The starting design was a 116-residue nanobody, modelled against a DUF3224 domain-containing protein from Xanthomonadales.

Target sequence: MFMSTHAKGQFDVKLTPQAAEDGVGHPSIGRLGLFKQFHGDIEGVAHGQMLGVRTAVEGSAGYVAIDHVEASVHGRRGTFVLQHSGTMRQGQMSLVVTVVPDSGTDELTGLRGRLDIQIVDGKHYYDFAYELPSA

Starting binder sequence: EVKLVESGGGLVQPGGSLRLSCAASGSTFEFDNMGWYRQTPGKQRDLVADIDNTGKADYGDSVKGRFTISRDNTKNTVYLQMNSLKPEDTAVYYCYGFSYMGAGYWGQGTQVTVSS

This is the structural model for those sequences.
């Protein structure tokens, strides 16, 4: 039985609108590029894409995203992929961010984990609960 | 209802200046980044300037050094100071604001025309 290890810190994020091709998608769906700079126990960058929708009810929205991370996690270097499913119901946030199975490379081969995100005064704090195979 | 409202566009001679502003009306909420894109007829929107909630700015290559973006988080408002304007800056300028936990908003656009 493995116990999860926790990597903590903050990340900066930049969202960039992306044009949809003619006949692809729907005008109500926002398409955004994601860039993250991780600080703390994770050091590195992530690049990804987000699809999101806001509804007619203020504070209600949903998004999915995938981002590719090039980073060290507690000094172990490699890459991995995160997938996101997020909702907001009238301001109440629910978010699941997990490592895509078998996406870890190099020292992060076999990585499993879940990234919890808290946003406080515009700052994005993370708590990455993860497991690696016996080194 | 939440809307982004642009102001400050208009007609200006080459070498002149304009200041655009964009405010969220009807509600307050925090954007991770706000900024401006511009569009000329028949072309896709191009980045003009972007500013995140910490004040870090990014600019399109053609406006770097001439335009300055700034932001007042307490008013959910973003500003674009445009100096040394050129005819190629003629476009509709669209304000935007995006949040990590949701989709974003676009303004209706404001026309900037640089002509003698």
């Amino acid at each position: 039985m493995f116990m999860s290890t926790h990597a903590k810190g903050q990340f900066d994020v930049k969202l960039t609108p992306q044009a949809a091709e003619d006949g692809v998608g729907h005008p109500s769906i926002g398409r955004l590029g994601l860039f993250k700079q991780f600080h703390g126990d994770i050091e590195g960058v992530a690049h990804g894409q987000m699809l999101g929708v806001r509804t007619a009810v203020e504070g209600s929205a949903g998004y999915v995203a995938i981002d590719h991370v090039e980073a060290s996690v507690h000094g172990r270097r490699g890459t991995f992929v995160l997938q996101h499913s997020g909702t907001m119901r009238q301001g109440q946030m629910s978010l699941v961010v997990t490592v895509v199975p078998d996406s870890g490379t190099d020292e992060l081969t076999g990585l499993r984990g879940r990234l919890d995100i808290q946003i406080v005064d515009g700052k994005h704090y993370y708590d990455f609960a993860y497991e690696l195979p016996s080194a | 209802e939440v809307k982004l409202v642009e102001s400050g566009g208009g007609l200006v001679q080459p070498g002149g200046s304009l200041r655009l502003s964009c405010a969220a009306s009807g509600s307050t909420f925090e954007f991770d980044n706000m900024g401006w894109y511009r569009q000329t007829p028949g072309k896709q929107r191009d980045l003009v300037a972007d500013i995140d909630n910490t004040g870090k700015a990014d600019y399109g290559d053609s406006v770097k050094g001439r335009f300055t973006i700034s932001r007042d988080n307490t008013k959910n408002t973003v500003y674009l100071q445009m100096n040394s304007l050129k005819p190629e800056d003629t476009a509709v300028y669209y304000c935007y604001g995006f949040s990590y936990m949701g989709a974003g908003y676009w303004g209706q656009g404001t026309q900037v025309t640089v002509s003698s």

Every structure and outcome here came from prediction, and none from measurement. Residues are numbered sequentially along each chain, not by an antibody scheme.

The binder lay mostly against the target's strands. In CDR3, Phe98 rested on target Leu15, Pro17 and Leu32, Tyr100 reached between target Val13 and Ile117, and Met101 met target Tyr63, Met88 and Met93. Binder Asp32 hydrogen-bonded to target His124, binder Asp58 formed a salt bridge with target Lys14, and framework Tyr37 and Trp106 leaned on target Pro17.

## Variant 1: Asp50Leu, Tyr105Arg

Binder Asp50 had grazed target Lys14, while binder Tyr105 lay against target Arg54 and hydrogen-bonded to it. Asp50Leu with Tyr105Arg gave a predicted poorer binder than the starting design. No reliable pose emerged. Placing arginine beside arginine and removing an acid near lysine may both have been unfavorable.

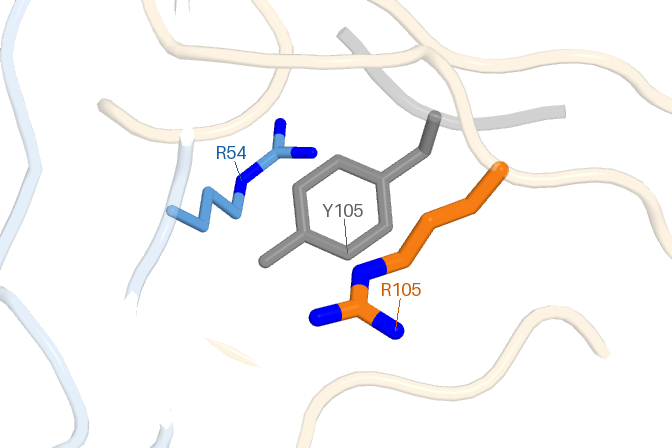
Binder Tyr105Arg beside target Arg54, with the old side chain gray, the new one orange and the target blue. Only one of the repeated predictions is pictured each time, with dashes for its possible hydrogen bonds; some don't hold up in repeat predictions, and the text doesn't count them.

## Variant 2: Asn33Leu, Asp50Asn

Here Asn33Leu and Asp50Asn were examined. Binder Asn33 had touched target Leu15 and hydrogen-bonded to its backbone, and Asp50 lay near target Lys14. Predicted binding was greatly diminished, and the binder could not be placed with confidence. Leucine's side chain cannot hydrogen-bond and asparagine lacks aspartate's charge, so either edit could have contributed.

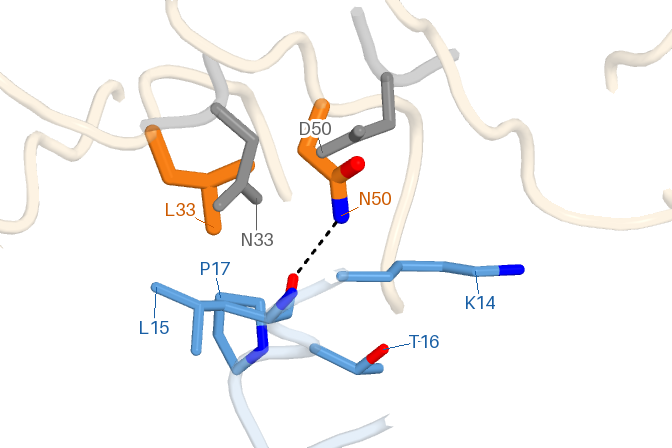
Binder Asn33Leu and Asp50Asn with target Lys14, Leu15, Thr16 and Pro17.

## Variant 3: Asn33Asp, Asp58Glu, Tyr100Leu, Gly104Ala

Binder Asn33 and Asp58 had engaged target Leu15 and Lys14, respectively. Tyr100 had combined extensive packing with hydrogen bonds to target Lys36 and His84, while Gly104 had no consistent partner. With all four edits swapped in, the binder ended up far weaker in the prediction. Its placement was uncertain, and several contacting residues had changed together, so no single cause stood out.

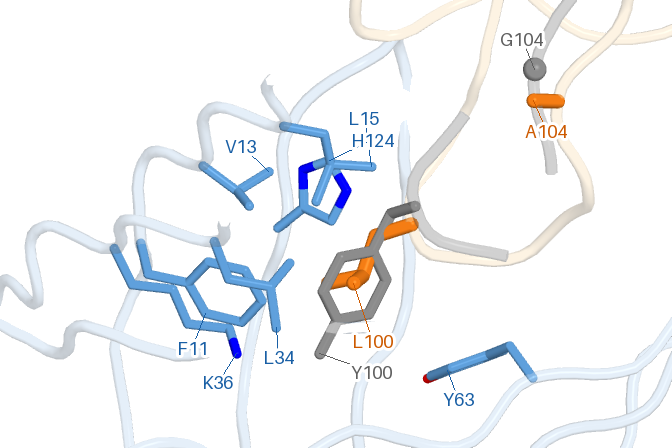
Binder Tyr100Leu and Gly104Ala with target Val13, Leu34, Lys36 and His124.

## Variant 4: Phe98Met

Binder Phe98 had covered target Leu15, Pro17 and Leu32. The Phe98Met variant showed better predicted binding and became the working design. Methionine kept the same partners, so the contacts did not explain the gain, though a flexible chain may have fitted this nonpolar patch more easily than a ring.

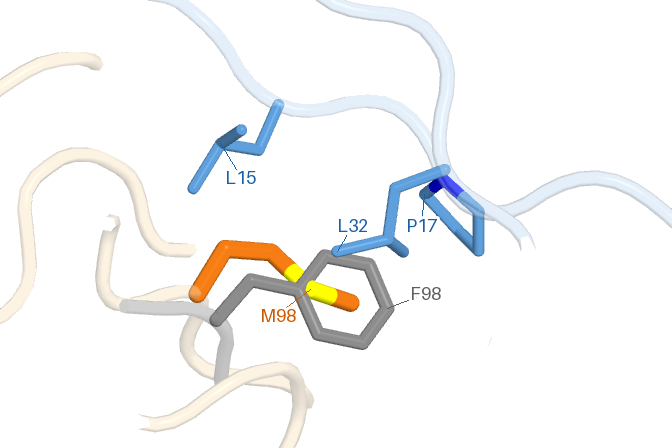
Binder Phe98Met against target Leu15, Pro17 and Leu32.

## Variant 5: Tyr100Phe

Tyr100Phe removed the hydroxyl from a binder residue that had hydrogen-bonded to target Lys36 and His84 amid nonpolar neighbors. Modelled binding after this edit deteriorated sharply, leaving no dependable pose. With the surrounding loop as it then stood, those bonds probably helped seat the ring.

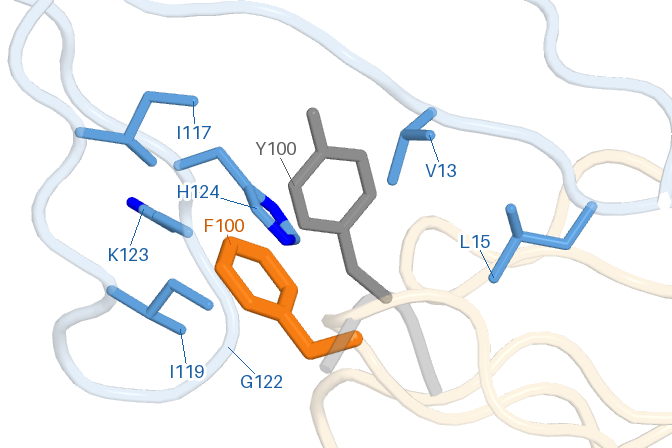
Binder Tyr100Phe, laid onto the earlier design's pose, with target Val13, Leu15, Ile117, Ile119 and His124.

## Variant 6: Asn53Tyr, Met101Asp

Binder Asn53 had hydrogen-bonded to the backbone of target Gly122, and Met101 had nestled against target Tyr63, Met88 and Met93. Put simply, Asn53Tyr with Met101Asp was predicted to make the binder stick far less tightly. The complex was left unresolved. Burying a charge in a hydrophobic patch was a plausible cost, as was losing the backbone bond.

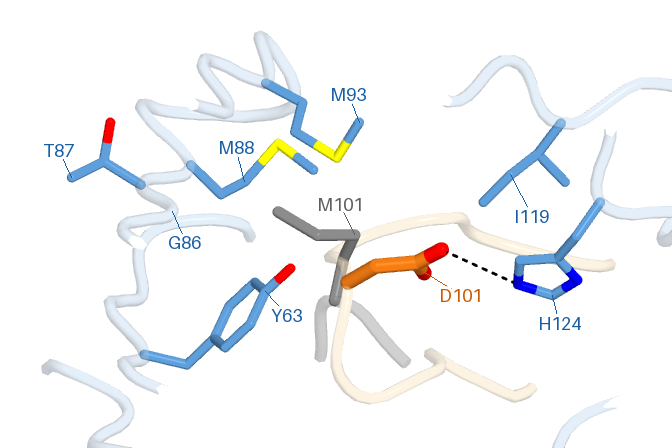
Binder Met101Asp with target Tyr63, Met88 and Met93.

## Variant 7: Glu30Asp, Ser99Gly, Tyr100Arg, Gly104Ala

Binder Glu30 had skimmed target Asp121 and Gly122, and Ser99 target Leu15. Tyr100 had occupied its largely nonpolar site, and Gly104 shared a backbone hydrogen bond with target Arg54. The four edits gave what was expected to be a far poorer binder than the working design. No trustworthy pose resulted. A charge in place of the aromatic ring was one suspect, though it was not isolated.

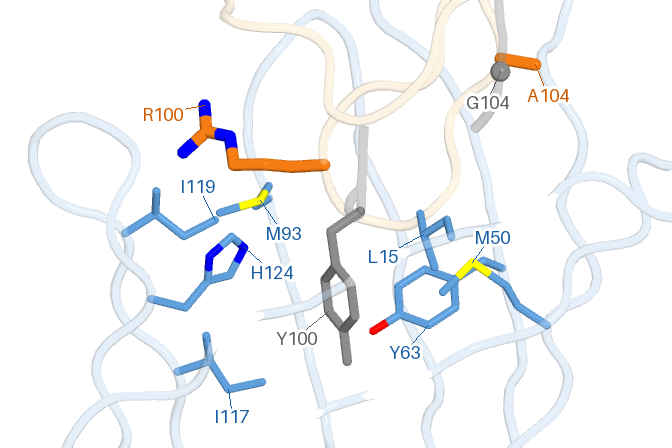
Binder Tyr100Arg and Gly104Ala with target Leu15, Met50, Tyr63 and Ile117.

## Variant 8: Glu30Tyr, Gly102Arg

Glu30Tyr and Gly102Arg were examined together. Binder Glu30 had only brushed target Asp121 and Gly122, as Gly102 had target Arg54. Predicted binding was greatly enhanced, and both edits entered the working design.

Binder Tyr30 now rested on the target's Asp121–Gly122 loop, while Arg102 lay against target Met88 and made a backbone hydrogen bond to target Arg54. Fuller contact at both sites probably helped, perhaps along with removing an acid near target Asp121. Neither edit could be credited alone.

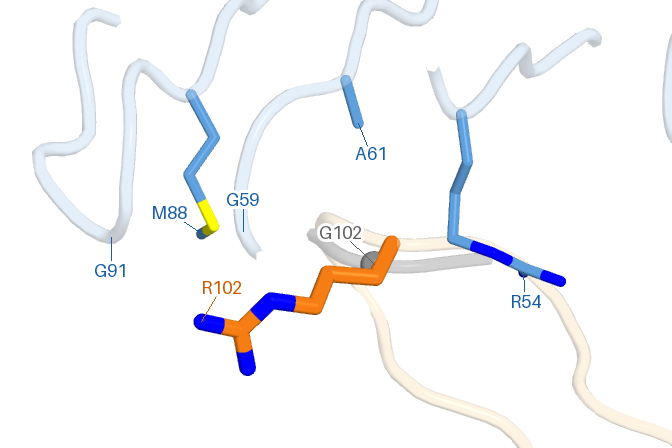
Binder Gly102Arg with target Arg54, Ala61 and Met88.

## Variant 9: Thr54Asn, Met101Ala

Binder Thr54 had scarcely reached target Asp12, whereas Met101 pressed against target Tyr63, Met88, Met93 and Leu95. With Thr54Asn and Met101Ala swapped in, the binder was predicted to bind much like the working design, and neither edit was kept. Asn54 stayed marginal and Ala101 only grazed the patch, suggesting that methionine's packing contributed less than its extent implied.

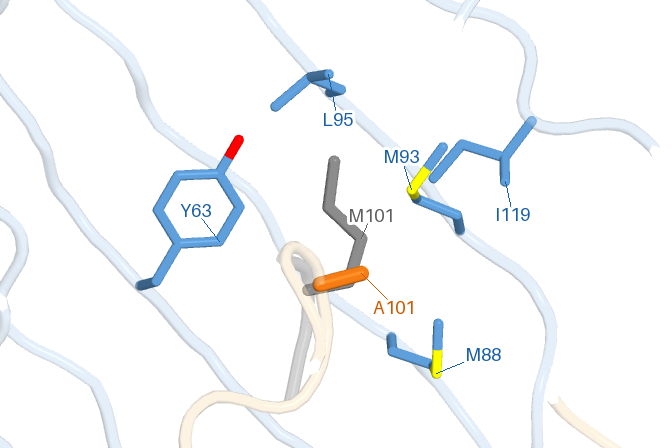
Binder Met101Ala with target Tyr63, Met88, Met93 and Leu95.

## Variant 10: Asp32Thr, Asp50Phe

Binder Asp32 had touched target Val13 and hydrogen-bonded to target His124, and Asp50 by now formed a salt bridge with target Lys14. The variant carrying Asp32Thr and Asp50Phe showed much poorer computed binding. It had no convincing pose, possibly because both acids had given way to side chains less suited to their polar partners.

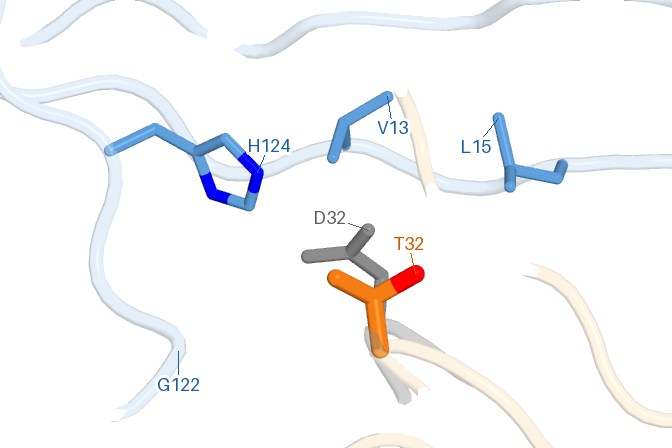
Binder Asp32Thr with target Val13, Leu15, Gly122 and His124.

## Variant 11: Met101Phe

Binder Met101 had lain among target Tyr63, Met88, Met93 and Leu95. Predicted binding after Met101Phe deteriorated. The ring kept most of those partners but traded target Leu95 for Gly86 and Thr87. The patch seemingly accommodated a small or flexible side chain better than a bulky, rigid one.

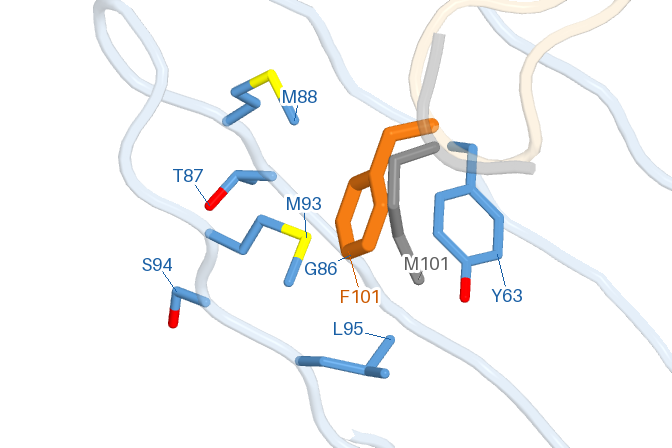
Binder Met101Phe with target Tyr63, Gly86, Thr87, Met88, Met93 and Leu95.

## Variant 12: Tyr30His, Asp32Gly, Arg102Gly, Tyr105Leu

In CDR1, Tyr30 had met target Asp121 and Gly122, and Asp32 target Val13 and His124. In CDR3, Arg102 and Tyr105 had both engaged target Arg54, with Arg102 also on target Met88. Together, the edits were expected to make the binder stick much less tightly. Its position became uncertain, perhaps because two loops lost support at once.

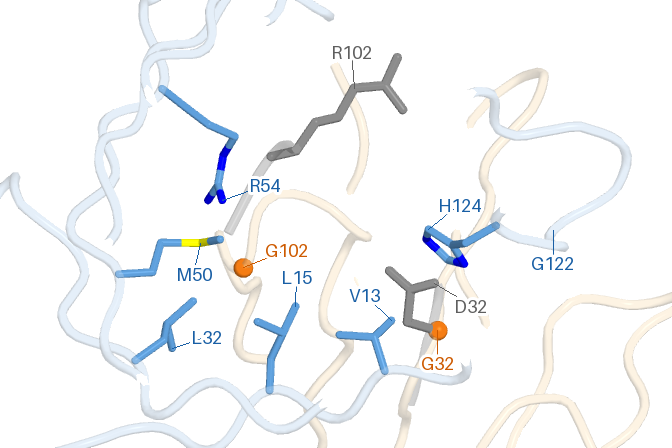
Binder Arg102Gly and Asp32Gly, laid onto the earlier design's pose, with target Val13, Arg54 and His124.

## Variant 13: Asp50Asn

Binder Asp50 had lain against target Lys14 in a salt bridge. Asp50Asn alone gave a far poorer predicted binder than the working design. Asn50 made only glancing contact with the lysine. Since the two side chains are nearly the same size, the lost negative charge was the likely cause.

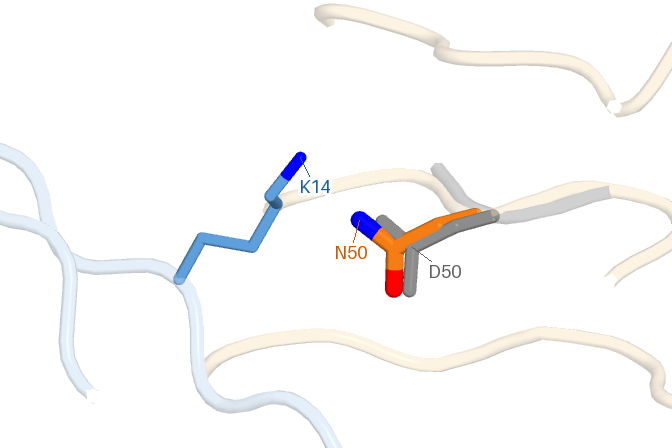
Binder Asp50Asn beside target Lys14.

## Variant 14: Met98Gly, Tyr100Phe, Met101Ala, Ala103Gly

Here four CDR3 edits were examined. Binder Met98 had covered target Leu15, Pro17 and Leu32, and Tyr100 had hydrogen-bonded to target Lys36 and His84. Met101 had filled the patch around target Met93, and Ala103 had skimmed target Leu32 and Arg54. Modelled binding was enhanced, and all four edits joined the working design.

Binder Phe100 now sat among target His84, Leu95, Ile117, Ile119 and His124. Ala101 touched target Tyr63 and Met93, and both new glycines made only light contact. The unedited binder Tyr96 gained packing against target Leu15 and Pro17 and a hydrogen bond to the Leu15 backbone. Tyr100Phe alone had been very costly, so its smaller neighbors may have let the loop resettle and seat the ring differently.

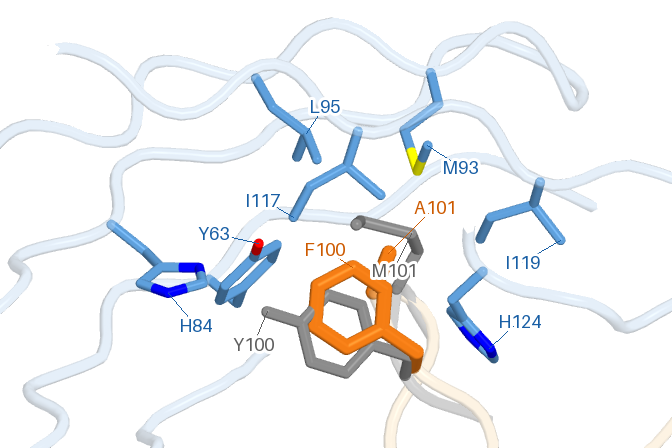
Binder Tyr100Phe and Met101Ala with target Tyr63, His84, Met93, Leu95, Ile117, Ile119 and His124.

## Variant 15: Asp32Tyr, Thr54Asn, Arg102Ala, Tyr105Gln

Binder Asp32 had contacted target Val13, Leu15 and His124, and Thr54 had brushed target Asp12. Arg102 and Tyr105 had met target Arg54, the former also touching target Met88. With these edits swapped in, the binder ended up far weaker by prediction.

Binder Asn54 and Gln105 hydrogen-bonded to target Asp12 and Arg54, respectively, and Ala102 touched that arginine. Tyr32 reached target Ile119, and binder Thr28 and Phe29 gained contacts too. However, Tyr32 lacked the bond to target His124, Tyr30 left target Asp121, and Phe100 lost target His84 and Ile117. These losses apparently outweighed the additions.

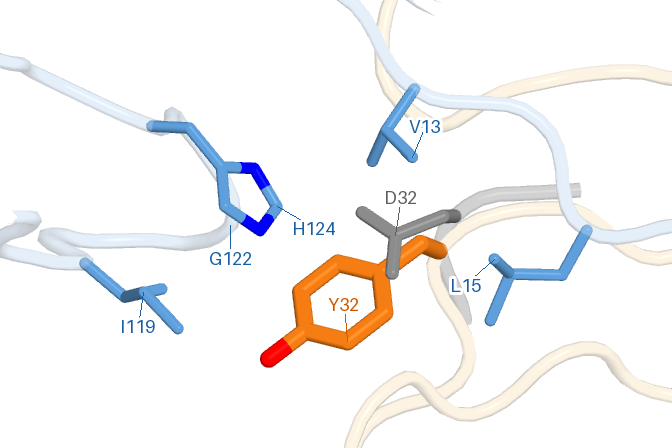
Binder Asp32Tyr with target Val13, Leu15, Ile119 and His124.

## Variant 16: Thr54Ile, Tyr96Arg, Ser99Leu, Phe100Tyr

Binder Thr54 and Ser99 had lightly touched target Asp12 and Leu15, respectively. Tyr96 had held target Leu15 and Pro17, and Phe100 had occupied the site around target Ile117. This variant showed far poorer predicted binding, with no reliable placement. Losing Tyr96 may have mattered, or the restored hydroxyl may not have suited the ring's new surroundings.

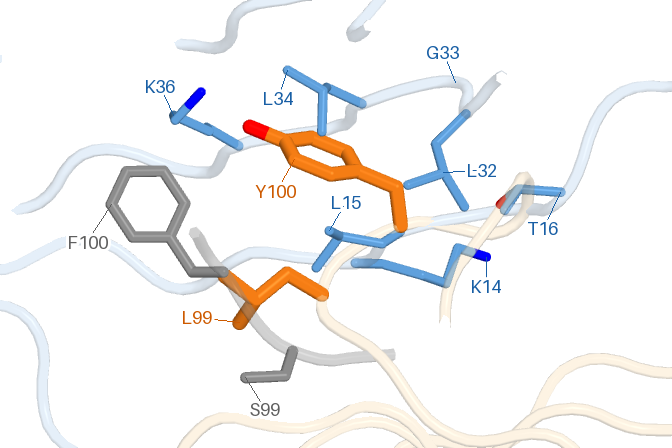
Binder Phe100Tyr and Ser99Leu, laid onto the earlier design's pose, with target Leu15, Leu32, Leu34 and Lys36.

## Variant 17: Asp32Tyr

Binder Asp32 had rested on target Val13 and Leu15 and hydrogen-bonded to target His124. Computed binding after Asp32Tyr alone deteriorated greatly. Tyr32 still touched target Val13 and bonded to His124, but binder Phe100 lost target Ile119 and His124, and Tyr30 lost target Asp121. The larger side chain probably crowded its neighbors out of position.

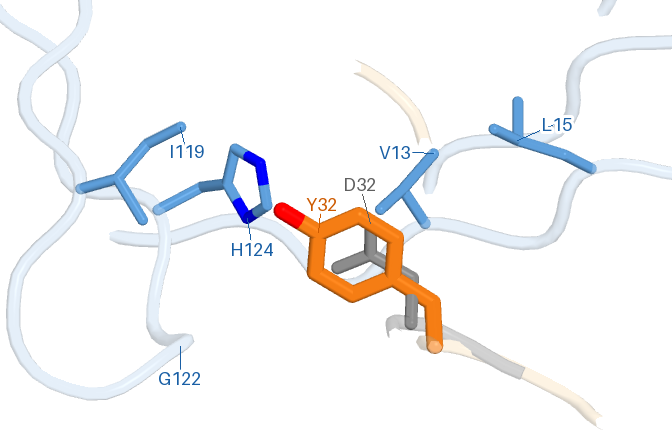
Binder Asp32Tyr among target Val13, Leu15, Ile119, Gly122 and His124.

## The final design

The best design overall was variant 14, predicted to bind far better than the start and modelled with a confident interface. It differed from the start by Glu30Tyr, Phe98Gly, Tyr100Phe, Met101Ala, Gly102Arg and Ala103Gly.

Final binder sequence: EVKLVESGGGLVQPGGSLRLSCAASGSTFYFDNMGWYRQTPGKQRDLVADIDNTGKADYGDSVKGRFTISRDNTKNTVYLQMNSLKPEDTAVYYCYGGSFARGGYWGQGTQVTVSS

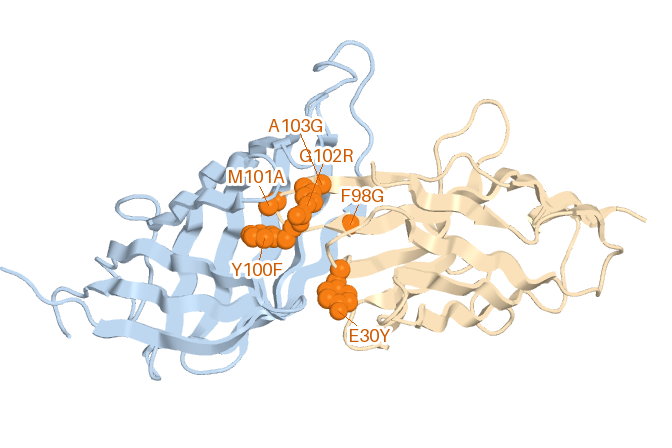
The final complex, with the target pale blue, the binder pale orange and side chains that differ from the start as orange spheres.

The predictions favored an aromatic residue at binder position 100, matched to its loop: tyrosine in the bulkier CDR3, or phenylalanine beside Gly98, Ala101 and Gly103, with Tyr96 covering target Leu15 and Pro17. They also favored a compact aspartate at 32 facing target His124 and a negative charge at 50 near target Lys14, both supported by single edits. Binder Tyr30 and Arg102 were favored as a pair, on the target's Asp121–Gly122 loop and Met88. Binder Asn33, Asn53, Asp58 and Tyr105 kept their places at the interface, but were only ever edited alongside other positions.

The clearest things to avoid in the binder, by these predictions, were a bulky ring at 32 or 101 and loss of the charge at 50. Combined edits also cautioned against a nonaromatic residue at 100 or a charge at 101.